Shaping a Minibinder for a Lipocalin-like Protein

The target is a lipocalin-like protein from Prolixibacteraceae. The site is a face of β-strands and adjoining loops, where polar and charged side chains mingle with a few nonpolar ones.

Target sequence: MSDTIDITGRWLFSEDFGYGTDSGYVDLEQKGSRLSGTLQFAEQIEGEETFIVRQEIYGTVTGRIVSMKSKSCEILFNNQDITYELDSWKGKITDEGKITGNSIDDEGTTGRFVMERVNVQTSRSSDDISFGIN

The binder has 89 residues and meets the site with two helices.

Starting sequence: MSEEKEELEKEIIALKNFLEQAEEMKEDNEEDYEEFEEELEKLEDMSEEEKEQLKRDYKEIFEDFMDKIERQKKIRRKLLERLEEELEQ

Co-folded model of the target and the binder:
Amino acid sequence: MSDTIDITGRWLFSEDFGYGTDSGYVDLEQKGSRLSGTLQFAEQIEGEETFIVRQEIYGTVTGRIVSMKSKSCEILFNNQDITYELDSWKGKITDEGKITGNSIDDEGTTGRFVMERVNVQTSRSSDDISFGIN
Amino acid sequence: MSEEKEELEKEIIALKNFLEQAEEMKEDNEEDYEEFEEELEKLEDMSEEEKEQLKRDYKEIFEDFMDKIERQKKIRRKLLERLEEELEQ
């Protein structure tokens, strides 16, 4: 009996770190307990222009425990001189099938993140990503 | 003058709250590390080499997370000390 849950696929990603938020998606590939993937989100900081970050990530999933770390990042719609700190995330797979937890960057900014599976149908694609708003 | 003292006292309370929350995050991470080790021992179809690599990967992420927390605790502890000294003046 395997205790490893398969989280391969596309997940909607949201994160709240107080003075700003991230919204986007993460594509995960799982091989055993090892994760790799690409996280892409729009970041909204109070009083600042929105920008897009794409990060290569790696991590582990063991039981319900999910840990991820960015190993590189790229700013896609950049005005000059934006640098982005590499992030770490730790979370757990919930009974509802979400992944929730905390994040922290190199400057110590902490946040709460939530990942939800994309409800994939034959017509859905990455260009249909909705940044959900209440 | 009492407005400045009140703002200082509020800032001190916020720093103390952060330090307490940071400690809770550390404890949560340590508990997750123990759970990780327990779950790892249950994996029957993984070679010892694969287990060692998974331990290394997890530990790297865990230590990075903890180092960031400790760095922020250190910074805020120093600020708290300075603000408390200022309040006593």
């Amino acid at each position: 009996m395997s205790d490893t849950i398969d989280i391969t696929g596309r997940w909607l990603f949201s994160e709240d770190f107080g003075y700003g938020t991230d919204s986007g998606y993460v594509d995960l590939e799982q091989k055993g307990s090892r994760l790799s993937g690409t996280l892409q989100f729009a970041e909204q900081i109070e009083g600042e222009e929105t920008f897009i970050v794409r990060q290569e990530i790696y991590g582990t999933v063991t039981g319900r425990i999910v840990s991820m770390k960015s190993k590189s990042c790229e700013i896609l719609f950049n005005n000059q001189d934006i640098t982005y700190e590499l992030d770490s995330w730790k979370g757990k797979i919930t009974d509802e099938g979400k992944i929730t937890g905390n994040s922290i960057d190199d400057e110590g900014t902490t946040g709460r993140f939530v990942m939800e599976r994309v409800n994939v149908q034959t017509s859905r694609s990455s260009d249909d990503i909705s940044f959900g708003i209440n | 003058m009492s407005e400045e003292k009140e703002e200082l006292e509020k800032e001190i309370i916020a720093l103390k709250n952060f330090l307490e929350q940071a400690e809770e995050m550390k404890e949560d991470n340590e508990e997750d590390y123990e759970e990780f080790e327990e779950e790892l021992e249950k994996l029957e179809d993984m070679s010892e080499e694969e287990k060692e690599q998974l331990k290394r990967d997890y530990k790297e992420i865990f230590e990075d997370f903890m180092d960031k927390i400790e760095r922020q605790k250190k910074i805020r502890r120093k600020l708290l000390e300075r603000l408390e000294e200022e309040l006593e003046q």

All structures and outcomes here are model predictions, not experimental results. Each mutant is built from and compared with the reference, the best design so far. Swaps always name binder residues.

The first mutant combines Phe36Tyr, Glu39Asp and Lys42Arg in helix 1, and is predicted to destabilize the complex. In the reference, binder Phe36 and Glu39 rest against target Thr62. The swaps add a hydroxyl to one and shorten the other, but the mutant cannot be placed reliably, so its contacts are unknown.

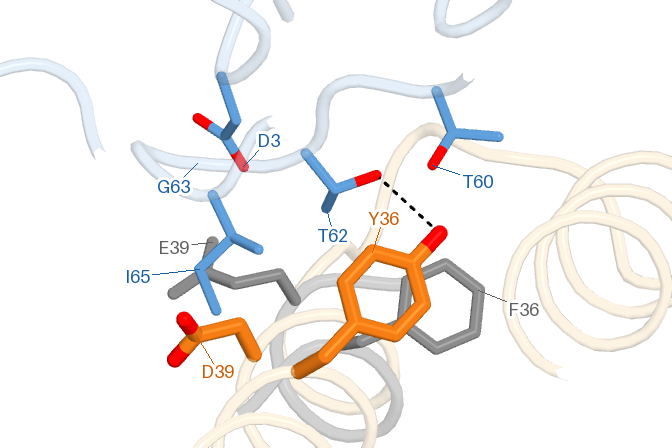
Phe36Tyr and Glu39Asp near target Thr62, Gly63 and Ile65, with old side chains gray, new ones orange and target residues blue. Throughout, dashed lines are the polar contacts of just the one model drawn; the discussion ignores those that don't recur across predictions.

Computationally, the binder carrying Met46Leu, Gln53Lys and Arg71Leu binds less favorably than the reference. Its placement is uncertain. Leucine cannot reproduce the hydrogen bond from binder Arg71 to the backbone of target Asp106, and the new lysine may be repelled by target Arg34.

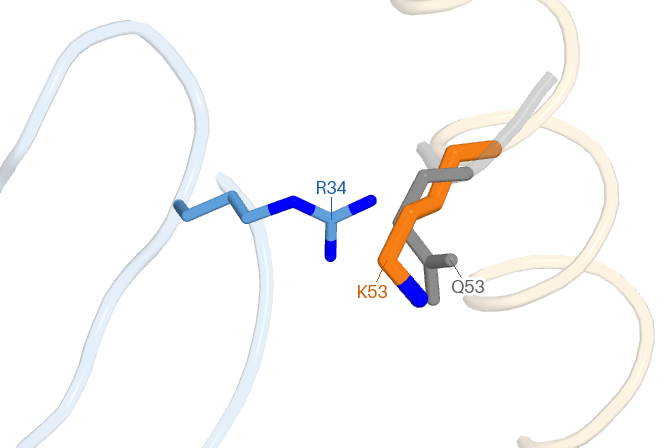
Gln53Lys beside target Arg34.

Asp32Glu with Tyr58Lys and Arg71Ile is a predicted regression, again without a dependable model. Binder Asp32 originally pairs with target Lys90 and Lys92, and glutamate keeps that charge. Replacing the ring that lies on target Ser67 with lysine, or losing the arginine's hydrogen bond, may matter more.

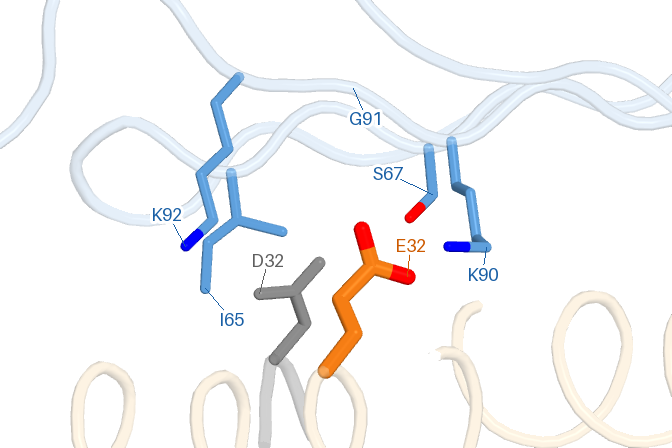
Asp32Glu near target Ile65, Lys90 and Lys92.

Think of Phe18Tyr with Met25Ile as an upgrade to predicted binding. Binder Phe18 has no consistent partner, whereas tyrosine's hydroxyl allows a hydrogen bond to the backbone of target Gly108. Isoleucine covers target Asn102 and Thr110 as methionine does, with less flexibility to lose. Either could help, and both pass into the new reference.

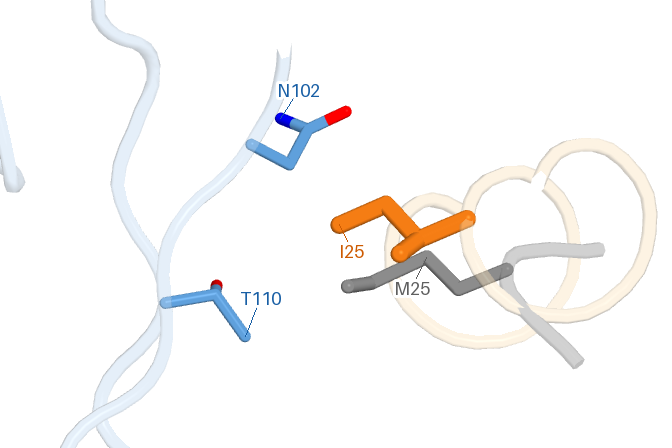
Met25Ile against target Asn102 and Thr110.

The Glu39Asp, Leu54Ala and Asp57Asn mutant may well bind far less tightly, by prediction. Binder Asp39 keeps target Thr62 but loses Gly63. Alanine only grazes target Ser33 and Thr60, which leucine covers, and neutral asparagine gives up the salt bridge to target Arg34. Shorter reach and lost charge probably add up.

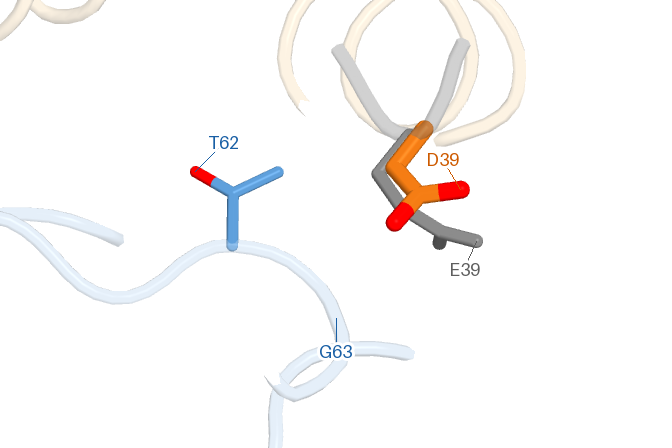
Glu39Asp beside target Thr62 and Gly63.

Together, Leu43Ala, Ile61Leu and Lys68Glu strongly destabilize the modelled complex, leaving no trustworthy arrangement. Binder Lys68 forms a salt bridge with target Asp106, so glutamate could turn attraction into repulsion. Altered branching at binder position 61, against target Ser67 and Lys69, may also contribute.

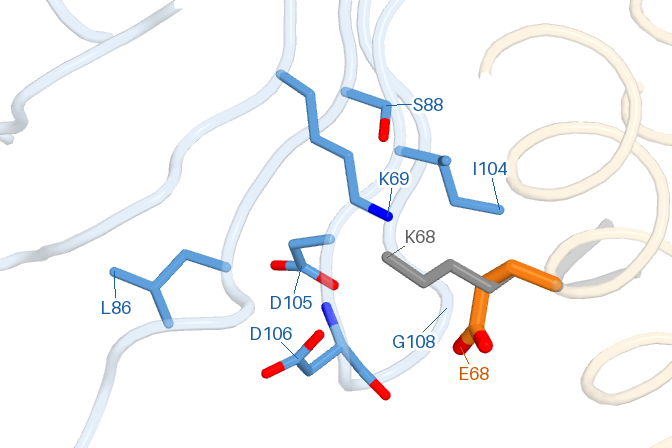
Lys68Glu near target Lys69, Ile104 and Asp106.

With Leu43Phe, Asp57Ser and Gln72Leu, computed binding is much less favorable. No reliable structure emerges, but serine lacks the charge to pair with target Arg34. Leucine likewise lacks the amide with which binder Gln72 bonds to the backbone of target Glu107.

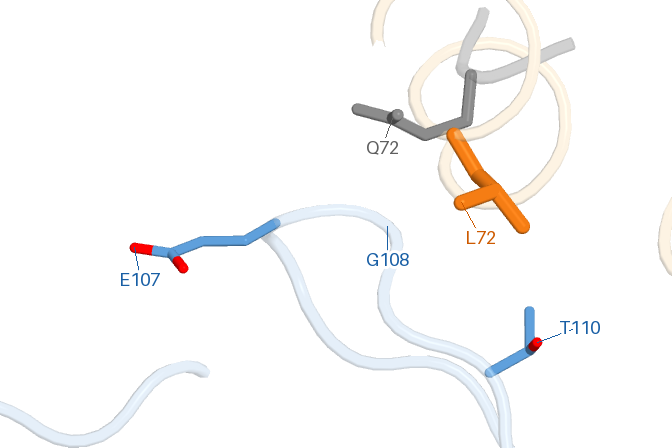
Gln72Leu near target Glu107 and Gly108.

Tyr18Phe, Asp32Asn and Phe62Leu mark a large predicted regression, and the binder's position becomes uncertain. The first swap removes the hydroxyl available to target Gly108, and the second the charge that pairs with target Lys92. The third shrinks a side chain that only brushes target Lys90. Their effects cannot be separated.

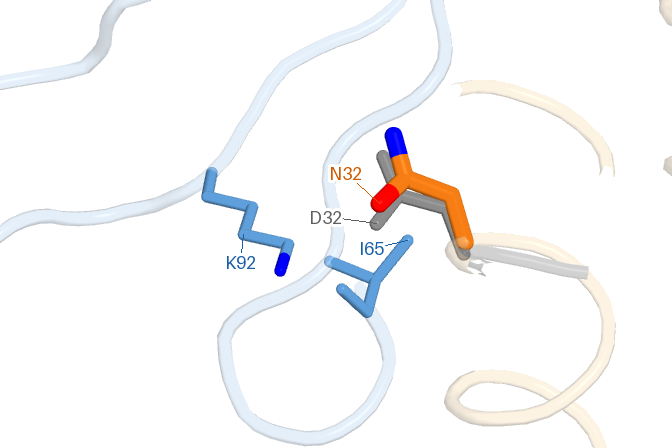
Asp32Asn beside target Ile65 and Lys92.

Tyr33Lys, Phe36His and Lys68Asn amount to a predicted upgrade. Histidine keeps a ring against target Thr62 and adds a hydrogen bond to it. Binder Asn68 stays on target Ile104 and bonds to the backbone of target Asp105. It gives up the salt bridge with target Asp106 but escapes the like charge of target Lys69, plausibly a worthwhile trade. Binder position 33 has no lasting contact before or after. All three swaps enter the reference.

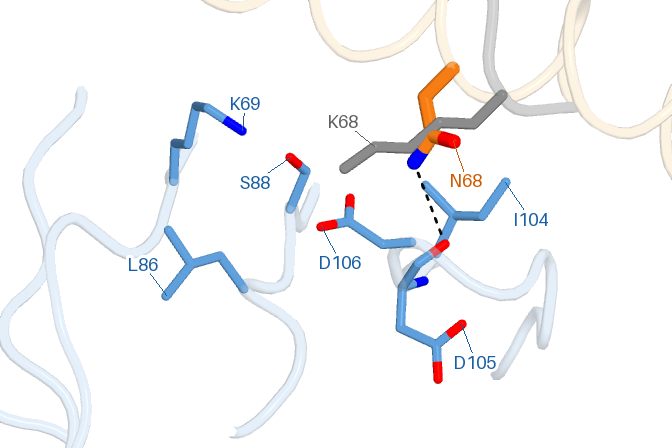
Lys68Asn among target Lys69, Ile104, Asp105 and Asp106.

The mutant with Asp45His, Tyr58Val and Gln72Glu is expected to bind far less tightly. It cannot be positioned with confidence. Histidine should ease repulsion from target Asp3, but valine removes the ring on target Ser67. Glutamate also brings negative charge toward target Asp106 and Glu107, and cannot donate a hydrogen bond as glutamine does.

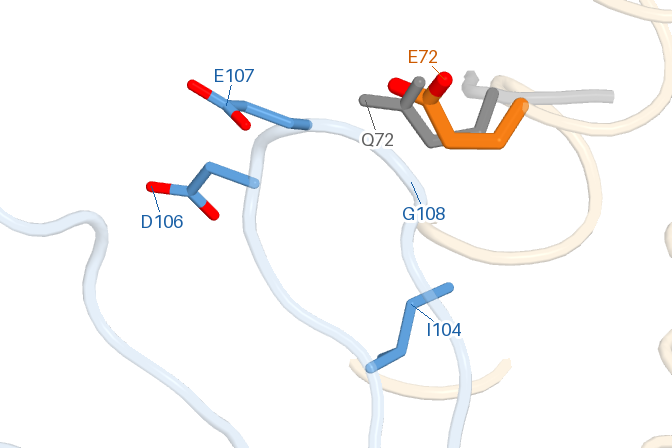
Gln72Glu near target Asp106, Glu107 and Gly108.

Asp32Leu with Gln89Asn stabilizes the predicted complex, and this mutant becomes the reference. Binder Leu32 forgoes the salt bridge with target Lys92 and lies across target Lys90, Gly91 and Lys92. Lysine has a long hydrocarbon stem, so a charged patch can offer nonpolar surface. Binder Tyr58 now meets target Lys90 too. Position 89 of the binder has no steady partner, making leucine the likelier cause, though it is not tested alone.

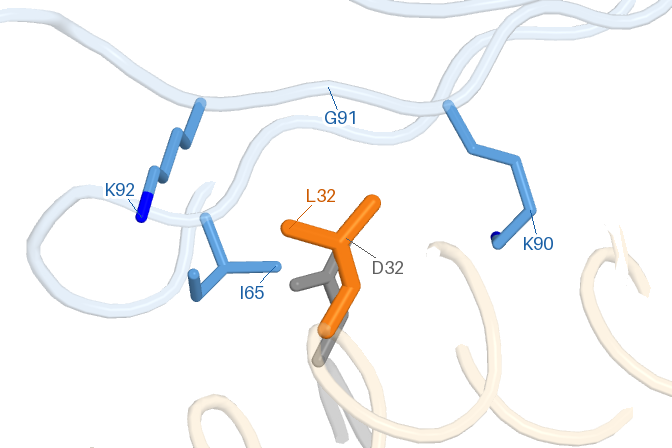
Asp32Leu against target Lys90, Gly91 and Lys92.

Computationally, the binder carrying Ile61Ala, Asp64Glu and Ile69Leu binds more favorably and takes over as the reference. Alanine gives up isoleucine's contacts with target Tyr58 and Lys69. Binder Glu64 retains the salt bridge to target Lys69, and binder Leu69 retains the contact with target Ile104. The contacts do not explain the gain, though all three new residues favor helices more than those they replace.

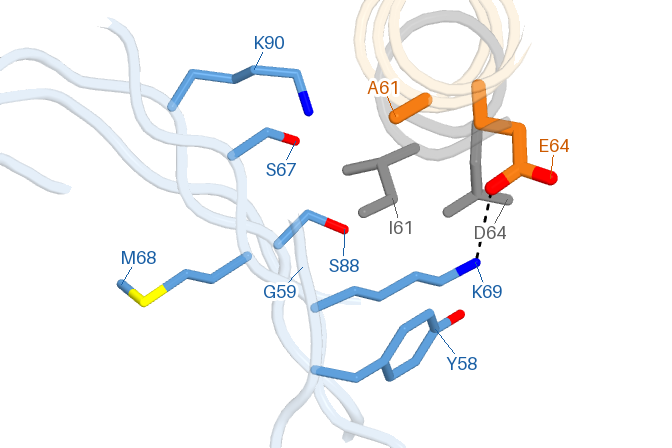
Ile61Ala and Asp64Glu near target Tyr58, Ser67 and Lys69.

Leu32Met, Glu39Leu and Asn68Tyr give a steep predicted regression. Methionine keeps leucine's partners, while binder Leu39 only skims the stretch from target Thr62 to Ile65. Tyrosine adds hydrogen bonds to the backbone of target Asp106 and Gly108. Elsewhere, however, binder Leu54 leaves target Thr60 and Thr62, and binder Tyr58 leaves target Lys90. Local gains may come at the expense of the overall fit.

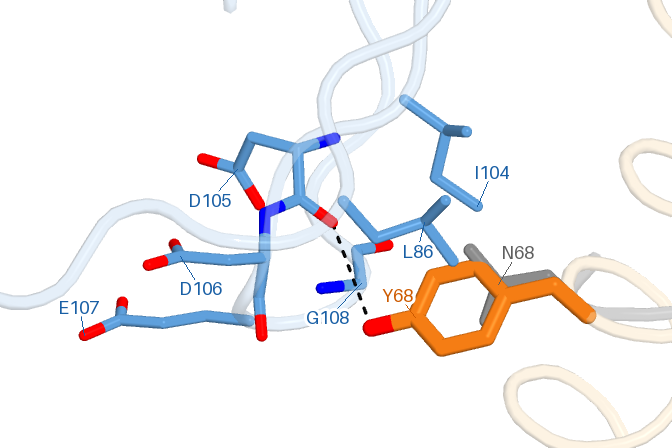
Asn68Tyr near target Leu86, Ile104, Asp105, Asp106 and Gly108.

Think of Leu54Glu with Tyr58Val as a major downgrade to modelled binding. Glutamate trades leucine's packing on target Ser33, Thr60 and Thr62 for a hydrogen bond to Thr62. Valine keeps none of tyrosine's hold on target Ile65, Ser67 and Lys90. The new bond seems poor compensation for so much lost surface.

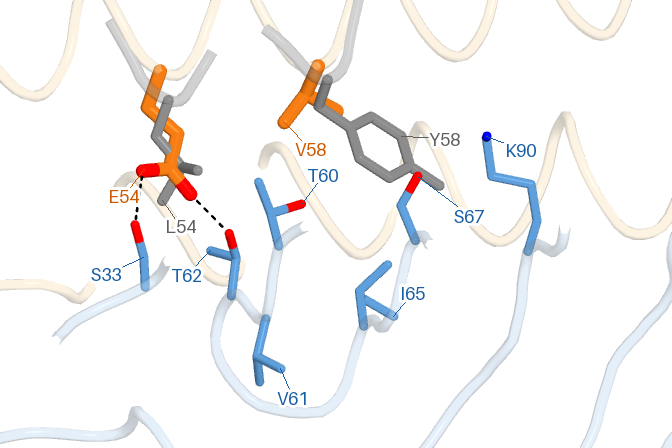
Leu54Glu and Tyr58Val near target Thr60, Thr62, Ile65, Ser67 and Lys90.

The Leu32Ser and Leu40Lys mutant may well bind much less tightly, as the prediction has it, and finds no convincing placement. Serine is probably too small to cover the lysine stems at target positions 90 and 92. The other swap puts a charge where leucine rests on target Thr62.

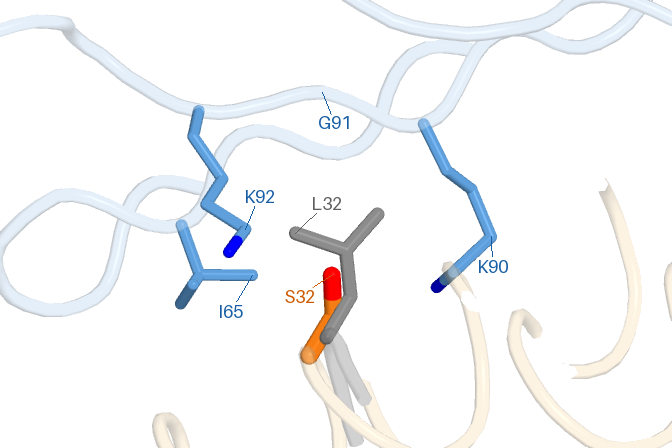
Leu32Ser near target Lys90, Gly91 and Lys92.

Glu39Tyr with Leu43Ser leaves the predicted stability about unchanged, so the reference stays. Tyrosine still meets target Thr62 and Gly63 but not Ile65, and serine loses leucine's contact with target Asp3. Those lost contacts appear dispensable, unless the swaps offset each other.

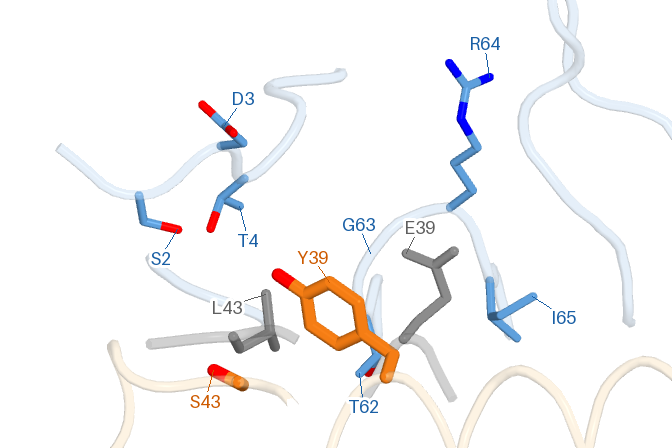
Glu39Tyr and Leu43Ser near target Asp3, Thr62, Gly63 and Ile65.

With Leu32Asn, Leu43Arg and Phe65Leu, computed binding is far less favorable, and no dependable complex results. Asparagine puts a polar group where leucine covers the target's lysine stems. Binder Phe65 spans target Ser88, Lys90, Ser103 and Ile104, a patch that a smaller side chain may fail to fill.

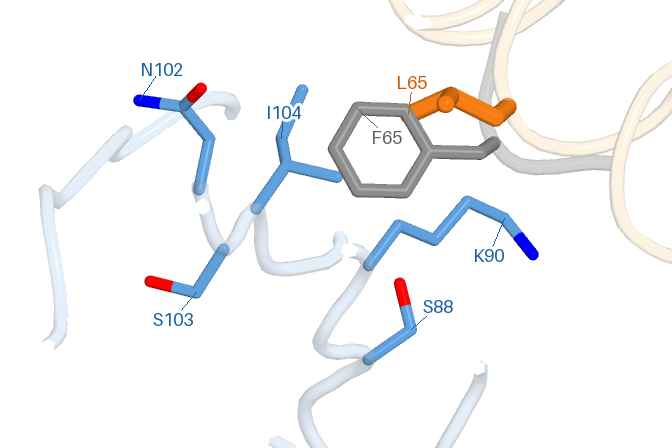
Phe65Leu near target Ser88, Lys90, Ser103 and Ile104.

The best design overall is the reference that carries Phe18Tyr, Met25Ile, Asp32Leu, Tyr33Lys, Phe36His, Ile61Ala, Asp64Glu, Lys68Asn, Ile69Leu and Gln89Asn. It is predicted to bind far better than the starting design, with a confidently modelled interface.

Final sequence: MSEEKEELEKEIIALKNYLEQAEEIKEDNEELKEEHEEELEKLEDMSEEEKEQLKRDYKEAFEEFMDNLERQKKIRRKLLERLEEELEN

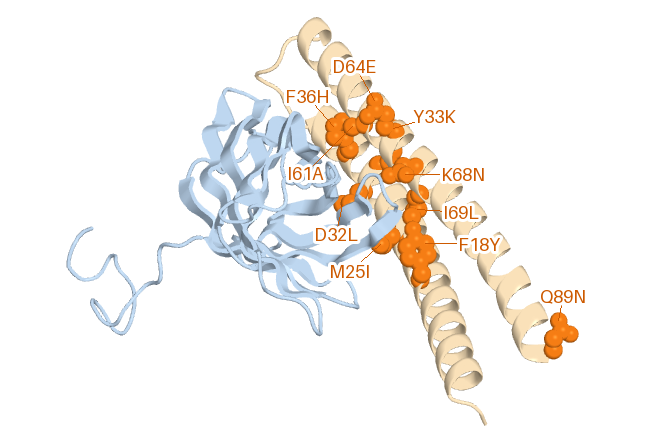
The whole final complex, with the target pale blue, the binder pale orange and the side chains that differ from the start as orange spheres.

Because the swaps come in groups, preferences at single positions remain inferences. The predictions favor nonpolar or aromatic cover for the target's strands: binder Ile25 on target Asn102 and Thr110, Leu32 on target Lys90 to Lys92, Leu40 and Leu54 on target Thr62, Tyr58 on target Ile65 and Ser67, and Phe65 and Leu69 on target Ile104. Binder position 61 can be small.

Around this cover, they favor hydrogen-bonding side chains: binder His36 for target Thr62, and binder Tyr18, Asn68 and Gln72 for the target backbone from Asp105 to Gly108. Acidic residues suit the target's basic ones, with binder Asp57 facing target Arg34, Glu64 facing target Lys69, and the unvaried Glu24 and Asp28 facing target Arg112.

The predictions count against mutants that shrink binder positions 54, 58 or 65, neutralize position 57, or put glutamate at 68 or 72 beside the target's acidic loop. At binder position 32, they favor leucine over small polar residues. Above all, they favor keeping both helices seated over collecting extra contacts in one spot.